# A nanobody against a Pseudomonas phage tail tube protein

The target is a tail tube protein from a Pseudomonas phage, possibly a single domain of it. The binding site spans several β-strands and the adjoining loops.

Target sequence: MGWQIKVVQGAVVKINGEKQTIPADQIREVQTVQIGKPAFKEDSETWSKGFKAETTLGLLVWEVTFSLDQSGADLENSCLASAPEGVEVVEGPKFELVECESDNG

Starting nanobody (VHH, 118 residues): QVQLQESGGGLVQPGGSLRLSCIASGRTEGVFRMGWFRQVPGKERTFVSGIRVFPGSTYYVNSVKGRFTISRDRAKNTVYLQMNSLKPEDTAVYYCAAADILTGDVYWGQGTQVTVSS

Modelled complex:
């Protein structure tokens, strides 16, 4: 794969009602980057990649969905996949697809 | 690990209804999608319906739209498949599945038989 998904903006959360910022570099790709094919959709061209951030109350996990075709990958959306009790996401992170010459982590 | 326990299969006449249940237990904090697949002998397991844990969006293969409804009870950690207007072509073993985004694993139940025949 000649592409990767980069976190370009961090998240704003509330932990027990108090706002905090999670920097982009603390939101990390989960080592297992794809979950089955297709990811519980009829459309076999759609895949998911997880991103996580640790908080004092537990893990925040986002799902970034993307599609693959002959021209490469296209970002479709991102959404919260899991959150511990007491943590509210006020503004989620932003993701971008970045092209690269060779696969890297 | 995630364990899935299915129930609700059986024999029904064409036009009948069944409700399948799937209870998830174990370490479910990474589960972000659950759904149903089905398999007939000699063929691959195929997608039937799915639900996203957040925000609860639902998905269906075209052949079951309008007849099947997937739903989730978060308090019971249970997913249901309400199957109405059943046809002989719906005859299959139905499997519950759960996808875990933290491990990348998909967990499966043991399956429940649904038979639609006169």
């Amino acid at each position: 794969m000649g592409w990767q998904i980069k976190v370009v903006q961090g998240a704003v959360v509330k932990i027990n009602g108090e706002k905090q910022t999670i920097p982009a570099d603390q939101i990390r790709e989960v080592q297992t980057v794809q979950i089955g094919k297709p990811a519980f959709k009829e459309d076999s061209e759609t895949w998911s990649k997880g991103f996580k951030a640790e908080t004092t109350l537990g893990l925040l996990v986002w799902e970034v969905t993307f599609s693959l075709d002959q021209s490469g990958a296209d970002l479709e959306n991102s959404c919260l996949a899991s959150a511990p009790e007491g943590v509210e996401v006020v503004e989620g992170p932003k993701f971008e697809l970045v092209e690269c010459e060779s696969d890297n982590g | 690990q995630v364990q899935l326990q299915e129930s609700g299969g059986g024999l029904v006449q064409p036009g009948g209804s069944l409700r399948l249940s799937c209870i998830a237990s174990g370490r479910t904090e990474g589960v972000f999608r659950m759904g149903w697949f089905r398999q007939v002998p000699g063929k691959e397991r195929t997608f039937v319906s799915g639900i996203r844990v957040f925000p609860g969006s639902t998905y269906y293969v075209n052949s079951v739209k309008g007849r099947f409804t997937i739903s989730r009870d978060r308090a019971k950690n249970t997913v249901y498949l309400q199957m109405n207007s059943l046809k002989p072509e719906d005859t299959a073993v139905y499997y519950c599945a759960a996808a875990d985004i933290l491990t990348g694993d998909v967990y499966w139940g043991q399956g429940t038989q649904v038979t639609v025949s006169s």

Numbering runs sequentially along each chain and follows no antibody scheme. All structures and binding outcomes here are computed, and none is measured.

In the starting model, binder Arg33 and Arg52 form salt bridges with target Glu63. Binder Phe37, Phe47, Ala97 and Ala99 gather around target Phe40, while binder Phe54 lies against target Leu80, Ala81 and Ser82. Each design is built on the current lead, initially this nanobody, and its substitutions carry forward only if it takes the lead.

## The surface around target Phe40 and Glu63

Design 1 is Phe32→Lys + Arg33→Tyr + Gly35→Phe. In the lead, Phe32 rests on target Ile35, Glu63 and Ala81. Arg33 pairs with target Glu63 and lies against Phe40, near the like-charged Lys41, and Gly35 just grazes Phe40. The binder is predicted to underperform the current lead by a wide margin. No reliable pose emerges. Tyrosine cannot preserve the salt bridge, though any of these substitutions could be responsible.

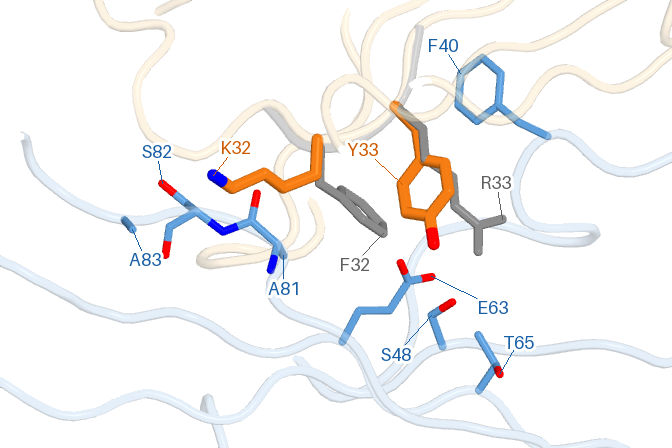
Arg33→Tyr and Phe32→Lys, laid onto the earlier pose near target Phe40, Glu63 and Ala81, with old side chains gray, new ones orange and target residues blue. The close-ups each come from a single predicted structure, whose polar contacts are dashed; the text counts only contacts that most of the models share.

Design 2 is Gly35→Leu + Gly50→Pro + Leu102→Ala. Gly35 grazes target Phe40, binder Gly50 has no stable contact, and Leu102 covers target Leu59 and Val61. The variant is annotated as strongly affinity-lowering in the prediction. Its placement is uncertain. Alanine offers less hydrophobic surface, and proline may distort the binder's strand.

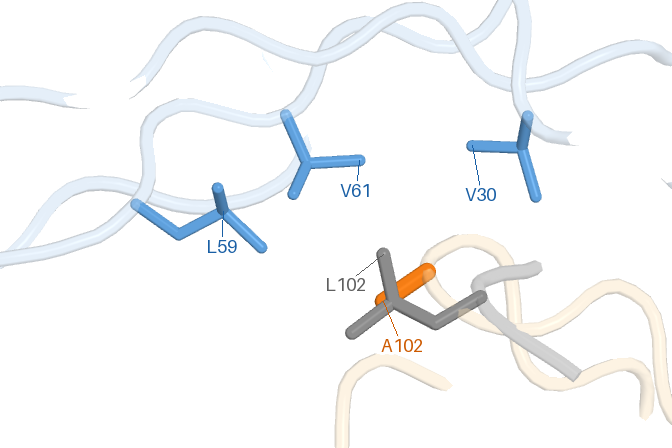
Leu102→Ala beside target Val30, Leu59 and Val61.

Design 3 is Gly35→Tyr + Arg52→Lys, changing the glycine beside target Phe40 and an arginine paired with target Glu63. Predicted affinity moves sharply downward. The model settles on no pose. Lysine keeps the charge but lacks arginine's hydrogen-bonding geometry. Every replacement of binder Gly35 so far is bulky, so crowding is another possible cause.

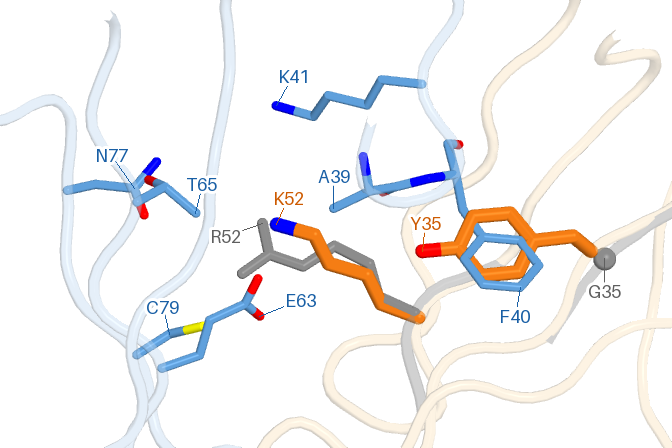
Arg52→Lys and Gly35→Tyr, laid onto the earlier pose near target Phe40, Glu63, Thr65 and Asn77.

Design 4 is Gly104→Arg + Asp105→Ser, both in CDR3. Gly104 lightly touches target Ile35, and Asp105 has no lasting contact. Computed binding is much weaker. The complex is poorly defined. Little direct contact is at stake, so the cause may be added bulk or an altered loop shape.

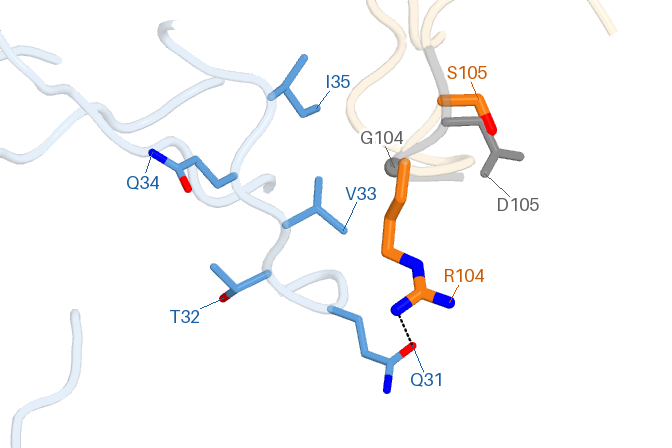
Gly104→Arg and Asp105→Ser beside target Gln31 through Ile35.

Design 5 is Ala97→Leu + Gly104→Trp. Ala97 sits against target Phe40, and Gly104 skims target Ile35. The predicted takeaway is that binding deteriorates severely. No dependable pose remains. Both substitutions enlarge small residues next to the target, where space may be short.

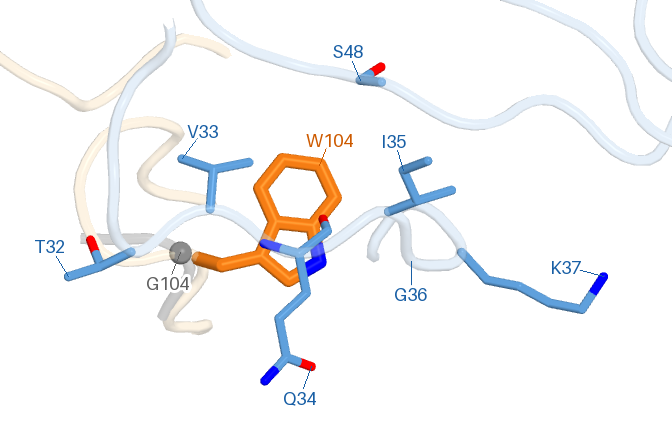
Gly104→Trp near target Val33, Gln34, Ile35 and Ser48.

## The CDR loops along the target strands

Design 6 is Phe32→Ile + Pro55→Thr. Phe32 contacts target Ile35, Glu63 and Ala81, while Pro55 has no stable partner. The binder is predicted to outperform the current lead and replaces it. Ile32 keeps Glu63 and Ala81, and Thr55 brushes target Leu80. Binder Arg52 gains a hydrogen bond to target Asn77 and packing on Cys79, and Arg33 moves from target Phe40 to Ile35. Binder Glu29 loses its backbone hydrogen bond to target Ser82, and Ile101 leaves Glu63. A smaller residue 32 or a more flexible CDR2 may let the arginines settle better, but the two effects are not separated.

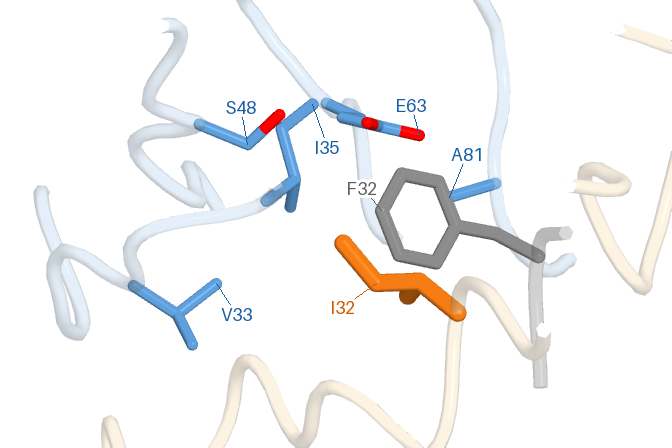
Phe32→Ile near target Ile35, Glu63 and Ala81.

Design 7 is Asp100→Val + Ile101→Tyr. Asp100 grazes target Val33, while Ile101 now lies over target Val33, Ser48, Lys49 and Gly50. The prediction marks this variant as strongly affinity-lowering. No trustworthy pose results. Tyrosine may be too large for the space isoleucine fills, or the loop may depend on its aspartate.

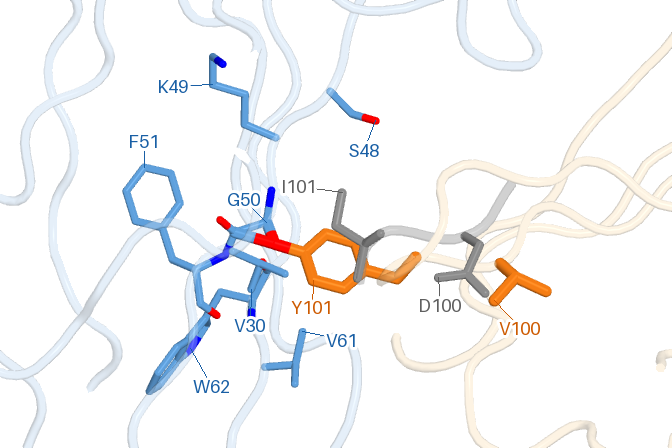
Ile101→Tyr and Asp100→Val near target Ser48, Lys49, Gly50 and Val61.

Design 8 is Leu102→Thr + Gly104→Trp. Leu102 rests on target Val30, and Gly104 skims target Gln31, Thr32 and Val33. Under these substitutions, modelled affinity falls steeply. The binder has no clear placement. Threonine is shorter and more polar than leucine, and tryptophan may obstruct the approach to the strand.

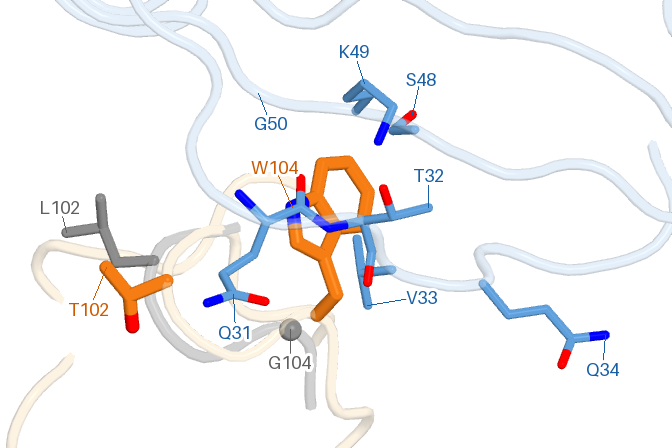
Gly104→Trp and Leu102→Thr, laid onto the earlier pose near target Gln31, Thr32 and Val33.

Design 9 is Leu102→Ile + Gly104→Asp, at the same positions facing target Val30 through Val33. The computation gives much weaker binding. The pose is again unresolved. Leucine to isoleucine is a conservative change, which casts suspicion on losing the glycine, although branching near the backbone could also matter.

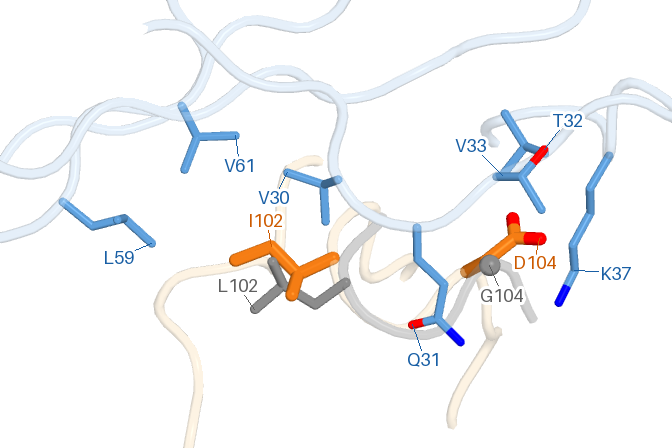
Gly104→Asp and Leu102→Ile beside target Val30, Gln31, Thr32 and Val33.

Design 10 is Glu29→Asp + Val53→Leu, in CDR1 and CDR2. Neither residue holds a stable target contact in the lead. Here, predicted binding improves, and this design becomes the current lead. Neither new residue engages the target either, so the contacts do not explain the gain.

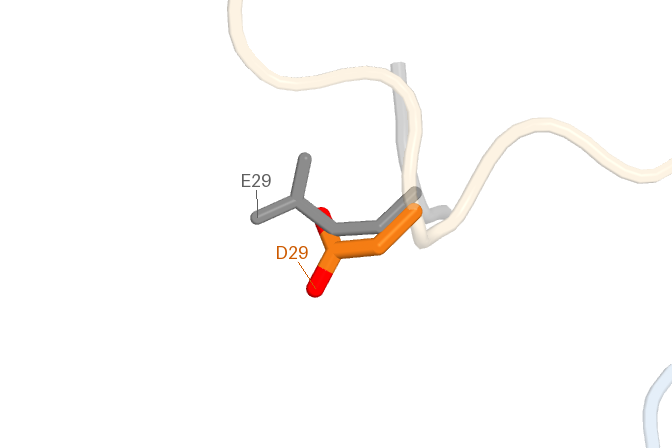
Glu29→Asp, with no target residue close enough to be drawn.

Design 11 is Arg33→Phe + Arg52→Leu. Both arginines pair with target Glu63 and hydrogen-bond to Thr65. Arg33 also touches target Ile35, and Arg52 reaches Asn77 and Cys79. The binder is expected to fall far short of the current lead. No credible pose is found. Hydrophobic replacements cannot supply this polar network and would probably leave Glu63 covered without a countercharge.

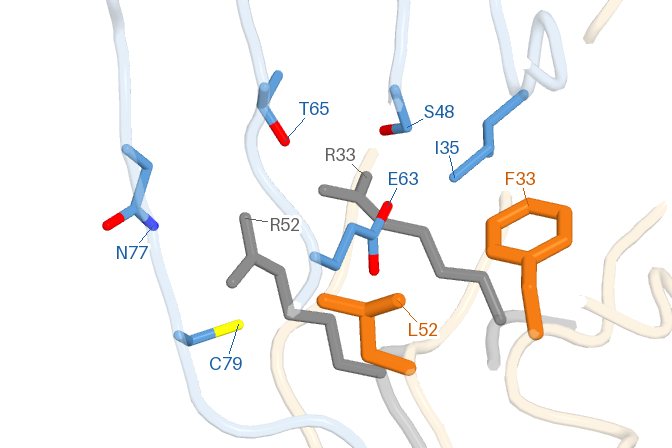
Arg52→Leu and Arg33→Phe near target Glu63, Thr65, Asn77 and Cys79.

Design 12 is Ala99→Glu + Leu102→Ile. Ala99 contacts target Val33, and Leu102 contacts target Val30. The variant is computed to be strongly affinity-lowering. The pose shifts, bringing Glu99 and binder Phe37 onto target Phe40 and Ile101 onto Glu63, while Ile102 only brushes target Val30 and Leu59. The arginines lose their hydrogen bonds to target Thr65 and Asn77. A carboxylate probably suits the nonpolar patch poorly, and the looser contact at 102 may add to the cost.

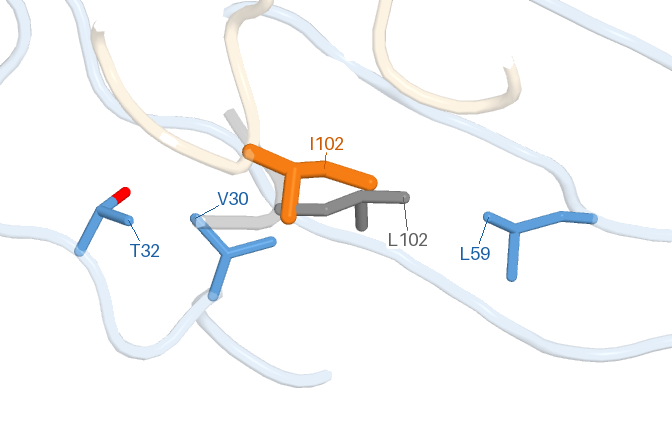
Leu102→Ile near target Val30, Thr32 and Leu59.

Design 13 is Asp29→Glu + Leu53→Val + Val106→Thr. Asp29 and Leu53 have no steady partners, and Val106 grazes target Val33 and Gln34. Predicted affinity moves downward. In a shifted pose, Glu29 touches target Leu59 and makes a backbone hydrogen bond with Ser82, while Val53 and Thr106 hold no stable contact. Binder Arg33 and Phe37 gain target Phe40, but the arginine hydrogen bonds to Thr65 and Asn77 disappear, which may outweigh the gains.

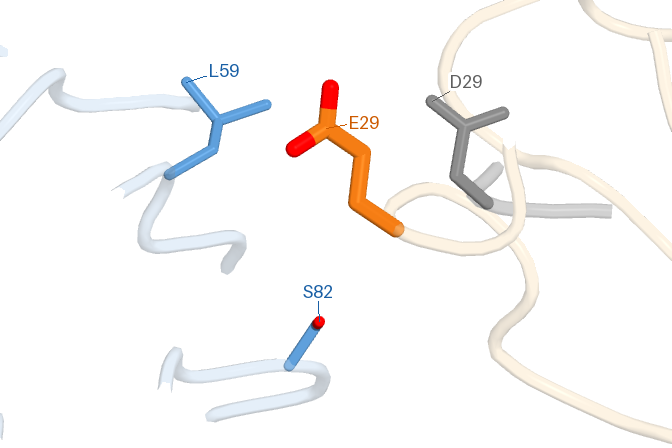
Asp29→Glu near target Leu59 and Ser82.

Design 14 is Arg33→His + Gly104→Ile. Arg33 engages target Ile35, Glu63 and Thr65, and Gly104 skims target Gln31 through Val33. Computed binding is far weaker. The model cannot place the binder reliably. Histidine is shorter than arginine and mostly neutral, so it is unlikely to keep the salt bridge, and isoleucine may crowd position 104.

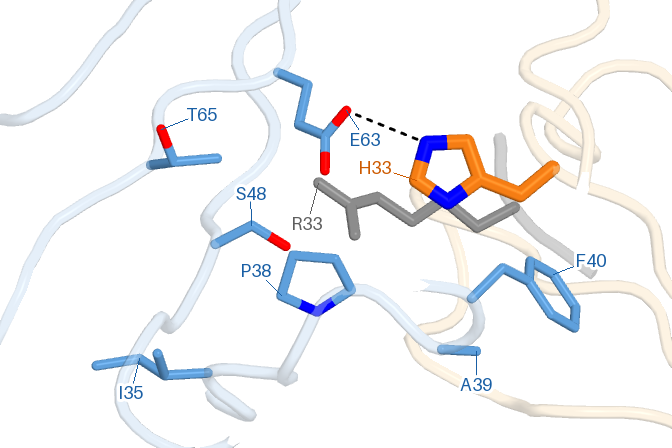
Arg33→His near target Ile35, Phe40, Glu63 and Thr65.

## The contacts around target Ala81 and Val33

Design 15 is Phe54→Gln + Ile101→Tyr. Phe54 spans target Leu80 through Ala83, and Ile101 covers target Val33 and Ser48 through Gly50. The forecast is that binding deteriorates badly. No convincing pose survives. Glutamine gives up a broad aromatic face, and tyrosine at 101 may be oversized, as suspected in design 7.

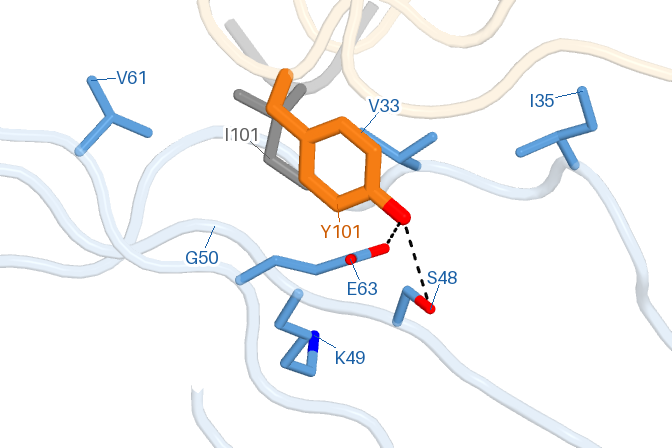
Ile101→Tyr near target Val33, Ser48, Lys49 and Gly50.

Design 16 is Ile32→Val + Thr55→Val. Ile32 contacts target Glu63 and Ala81, and Thr55 brushes target Leu80. The binder is predicted to underperform the current lead. The pose shifts, with Val32 keeping only Ala81 and Val55 meeting target Cys79. Binder Leu102 gains target Val61, but Ala99 loses Val33. Valine may be too short at 32, though the hydroxyl lost at 55 could also count.

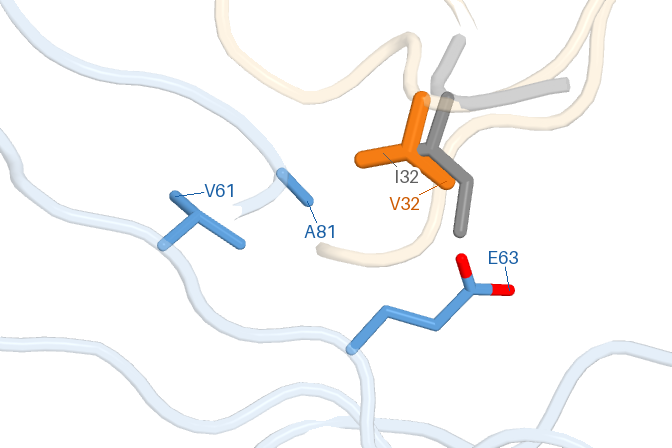
Ile32→Val near target Val61, Glu63 and Ala81.

Design 17 is Leu53→Val + Ala99→Leu + Val106→Thr. Leu53 has no stable contact, Ala99 rests on target Val33, and Val106 grazes target Val33 and Gln34. The variant is annotated as affinity-enhancing in the prediction and becomes the current lead. In its shifted pose, Leu99 bridges target Val33 and Phe40, Thr106 lies on Pro38 and Phe40, and Val53 brushes Ala81. Binder Asp29 gains a backbone hydrogen bond to target Ser82, Arg33 exchanges its Thr65 bond for packing on Phe40, and Phe37 reaches Pro38, while Ile101 leaves Ser48.

Leucine plausibly fills nonpolar space that alanine leaves open. Design 13 shares the substitutions at 53 and 106 and scores below the same lead, which points toward Leu99, but it also differs at 29, so the credit is not isolated.

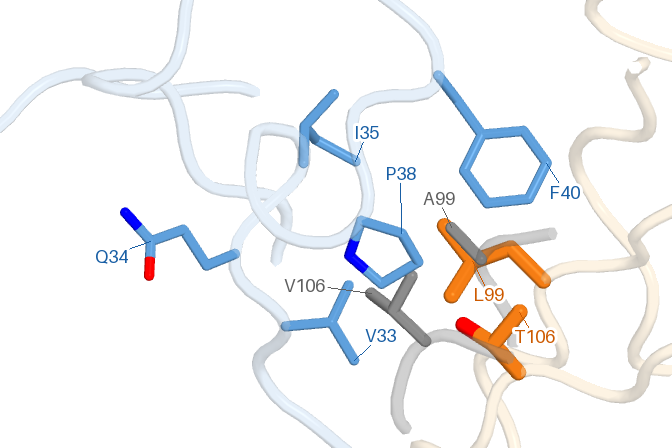
Ala99→Leu and Val106→Thr near target Val33, Pro38 and Phe40.

Design 18 is Phe54→Asn + Thr55→Arg + Ile101→Ala. Phe54 covers target Leu80 through Ala83, and Thr55 now touches target Cys79. Ile101 lies on target Val33 and Gly50 and shares a backbone-to-backbone hydrogen bond with Gln31. Modelled affinity drops sharply. The pose becomes uncertain, probably because both CDR2 and CDR3 lose hydrophobic packing, and the long arginine may also interfere.

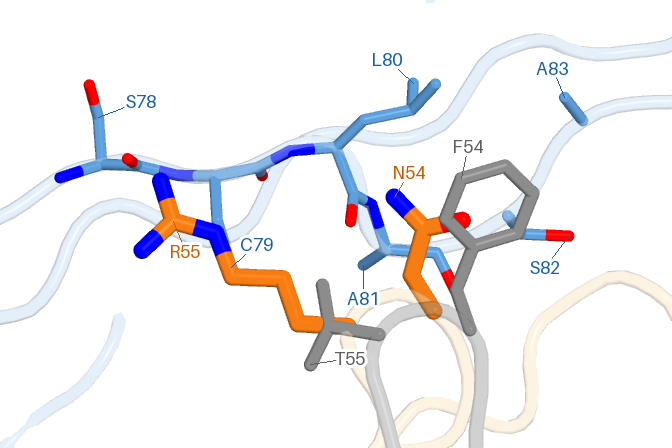
Phe54→Asn and Thr55→Arg, laid onto the earlier pose near target Cys79 through Ala83.

Design 19 is Asp29→Glu + Phe54→His + Thr103→Ser. Asp29 has a backbone hydrogen bond with target Ser82, Phe54 spans target Leu80 through Ala83, and Thr103 grazes target Gln31. The calculation gives weaker binding. Glu29 and Ser103 keep their predecessors' contacts, and binder Leu102 gains target Lys52. His54 stays on Leu80 and Ala81 and hydrogen-bonds to the Leu80 backbone, but no longer covers Ser82 or Ala83. The new bond may not repay the lost packing.

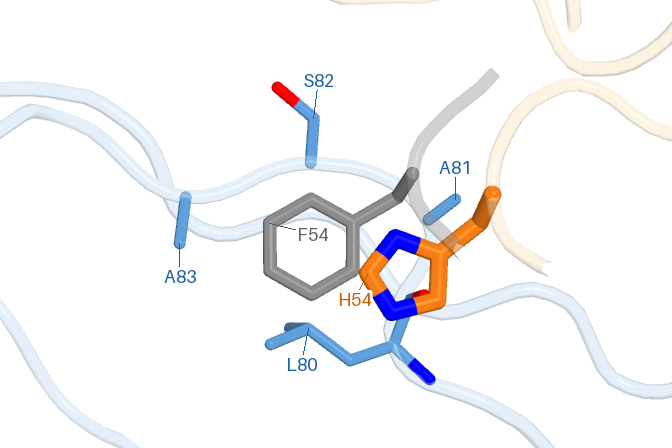
Phe54→His beside target Leu80, Ala81, Ser82 and Ala83.

## What the target asks of a binder

Design 17 is the best overall, predicted to bind far better than the start and with a confidently modelled interface. It carries Glu29→Asp + Phe32→Ile + Pro55→Thr + Ala99→Leu + Val106→Thr, with position 53 back at valine.

Final sequence: QVQLQESGGGLVQPGGSLRLSCIASGRTDGVIRMGWFRQVPGKERTFVSGIRVFTGSTYYVNSVKGRFTISRDRAKNTVYLQMNSLKPEDTAVYYCAALDILTGDTYWGQGTQVTVSS

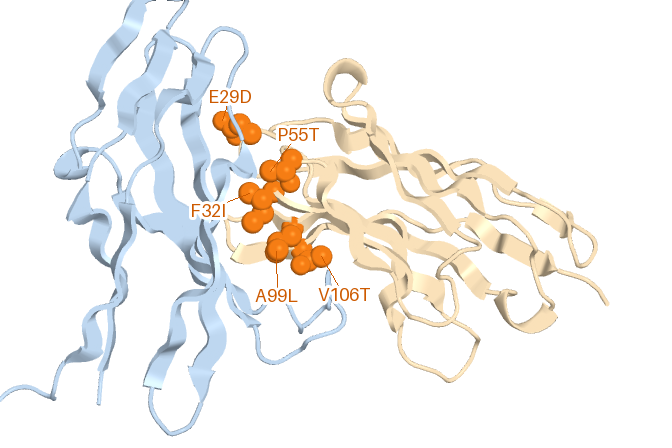
The final complex, with the target pale blue, the binder pale orange and side chains that differ from the start as orange spheres.

The predictions favor a charged center with nonpolar packing around it, although every design combines substitutions, so individual preferences remain inferences. At the center, binder Arg33 and Arg52 pair with target Glu63, and Arg52 also hydrogen-bonds to Thr65 and Asn77. Target Phe40 and its loop are enclosed by binder Phe37, Phe47, Ala97, Leu99 and Thr106, with Tyr59 and Trp108 at the edges.

Elsewhere the models favor isoleucine at binder 32 against target Ala81, a phenyl ring at 54 across target Leu80 through Ala83, and threonine at 55 beside Cys79. In CDR3, they favor Ile101 against target Val33 and Gly50, and Leu102 against Val30 and Leu59. Aspartate is the preferred residue at binder 29, though the contacts do not show why.

The predictions argue against replacing either arginine, even with lysine at 52, and against a negative charge at 99, a polar residue at 54, or tyrosine or alanine at 101. They also favor keeping binder Gly35 and Gly104, since every design that adds a side chain at either position loses a dependable pose.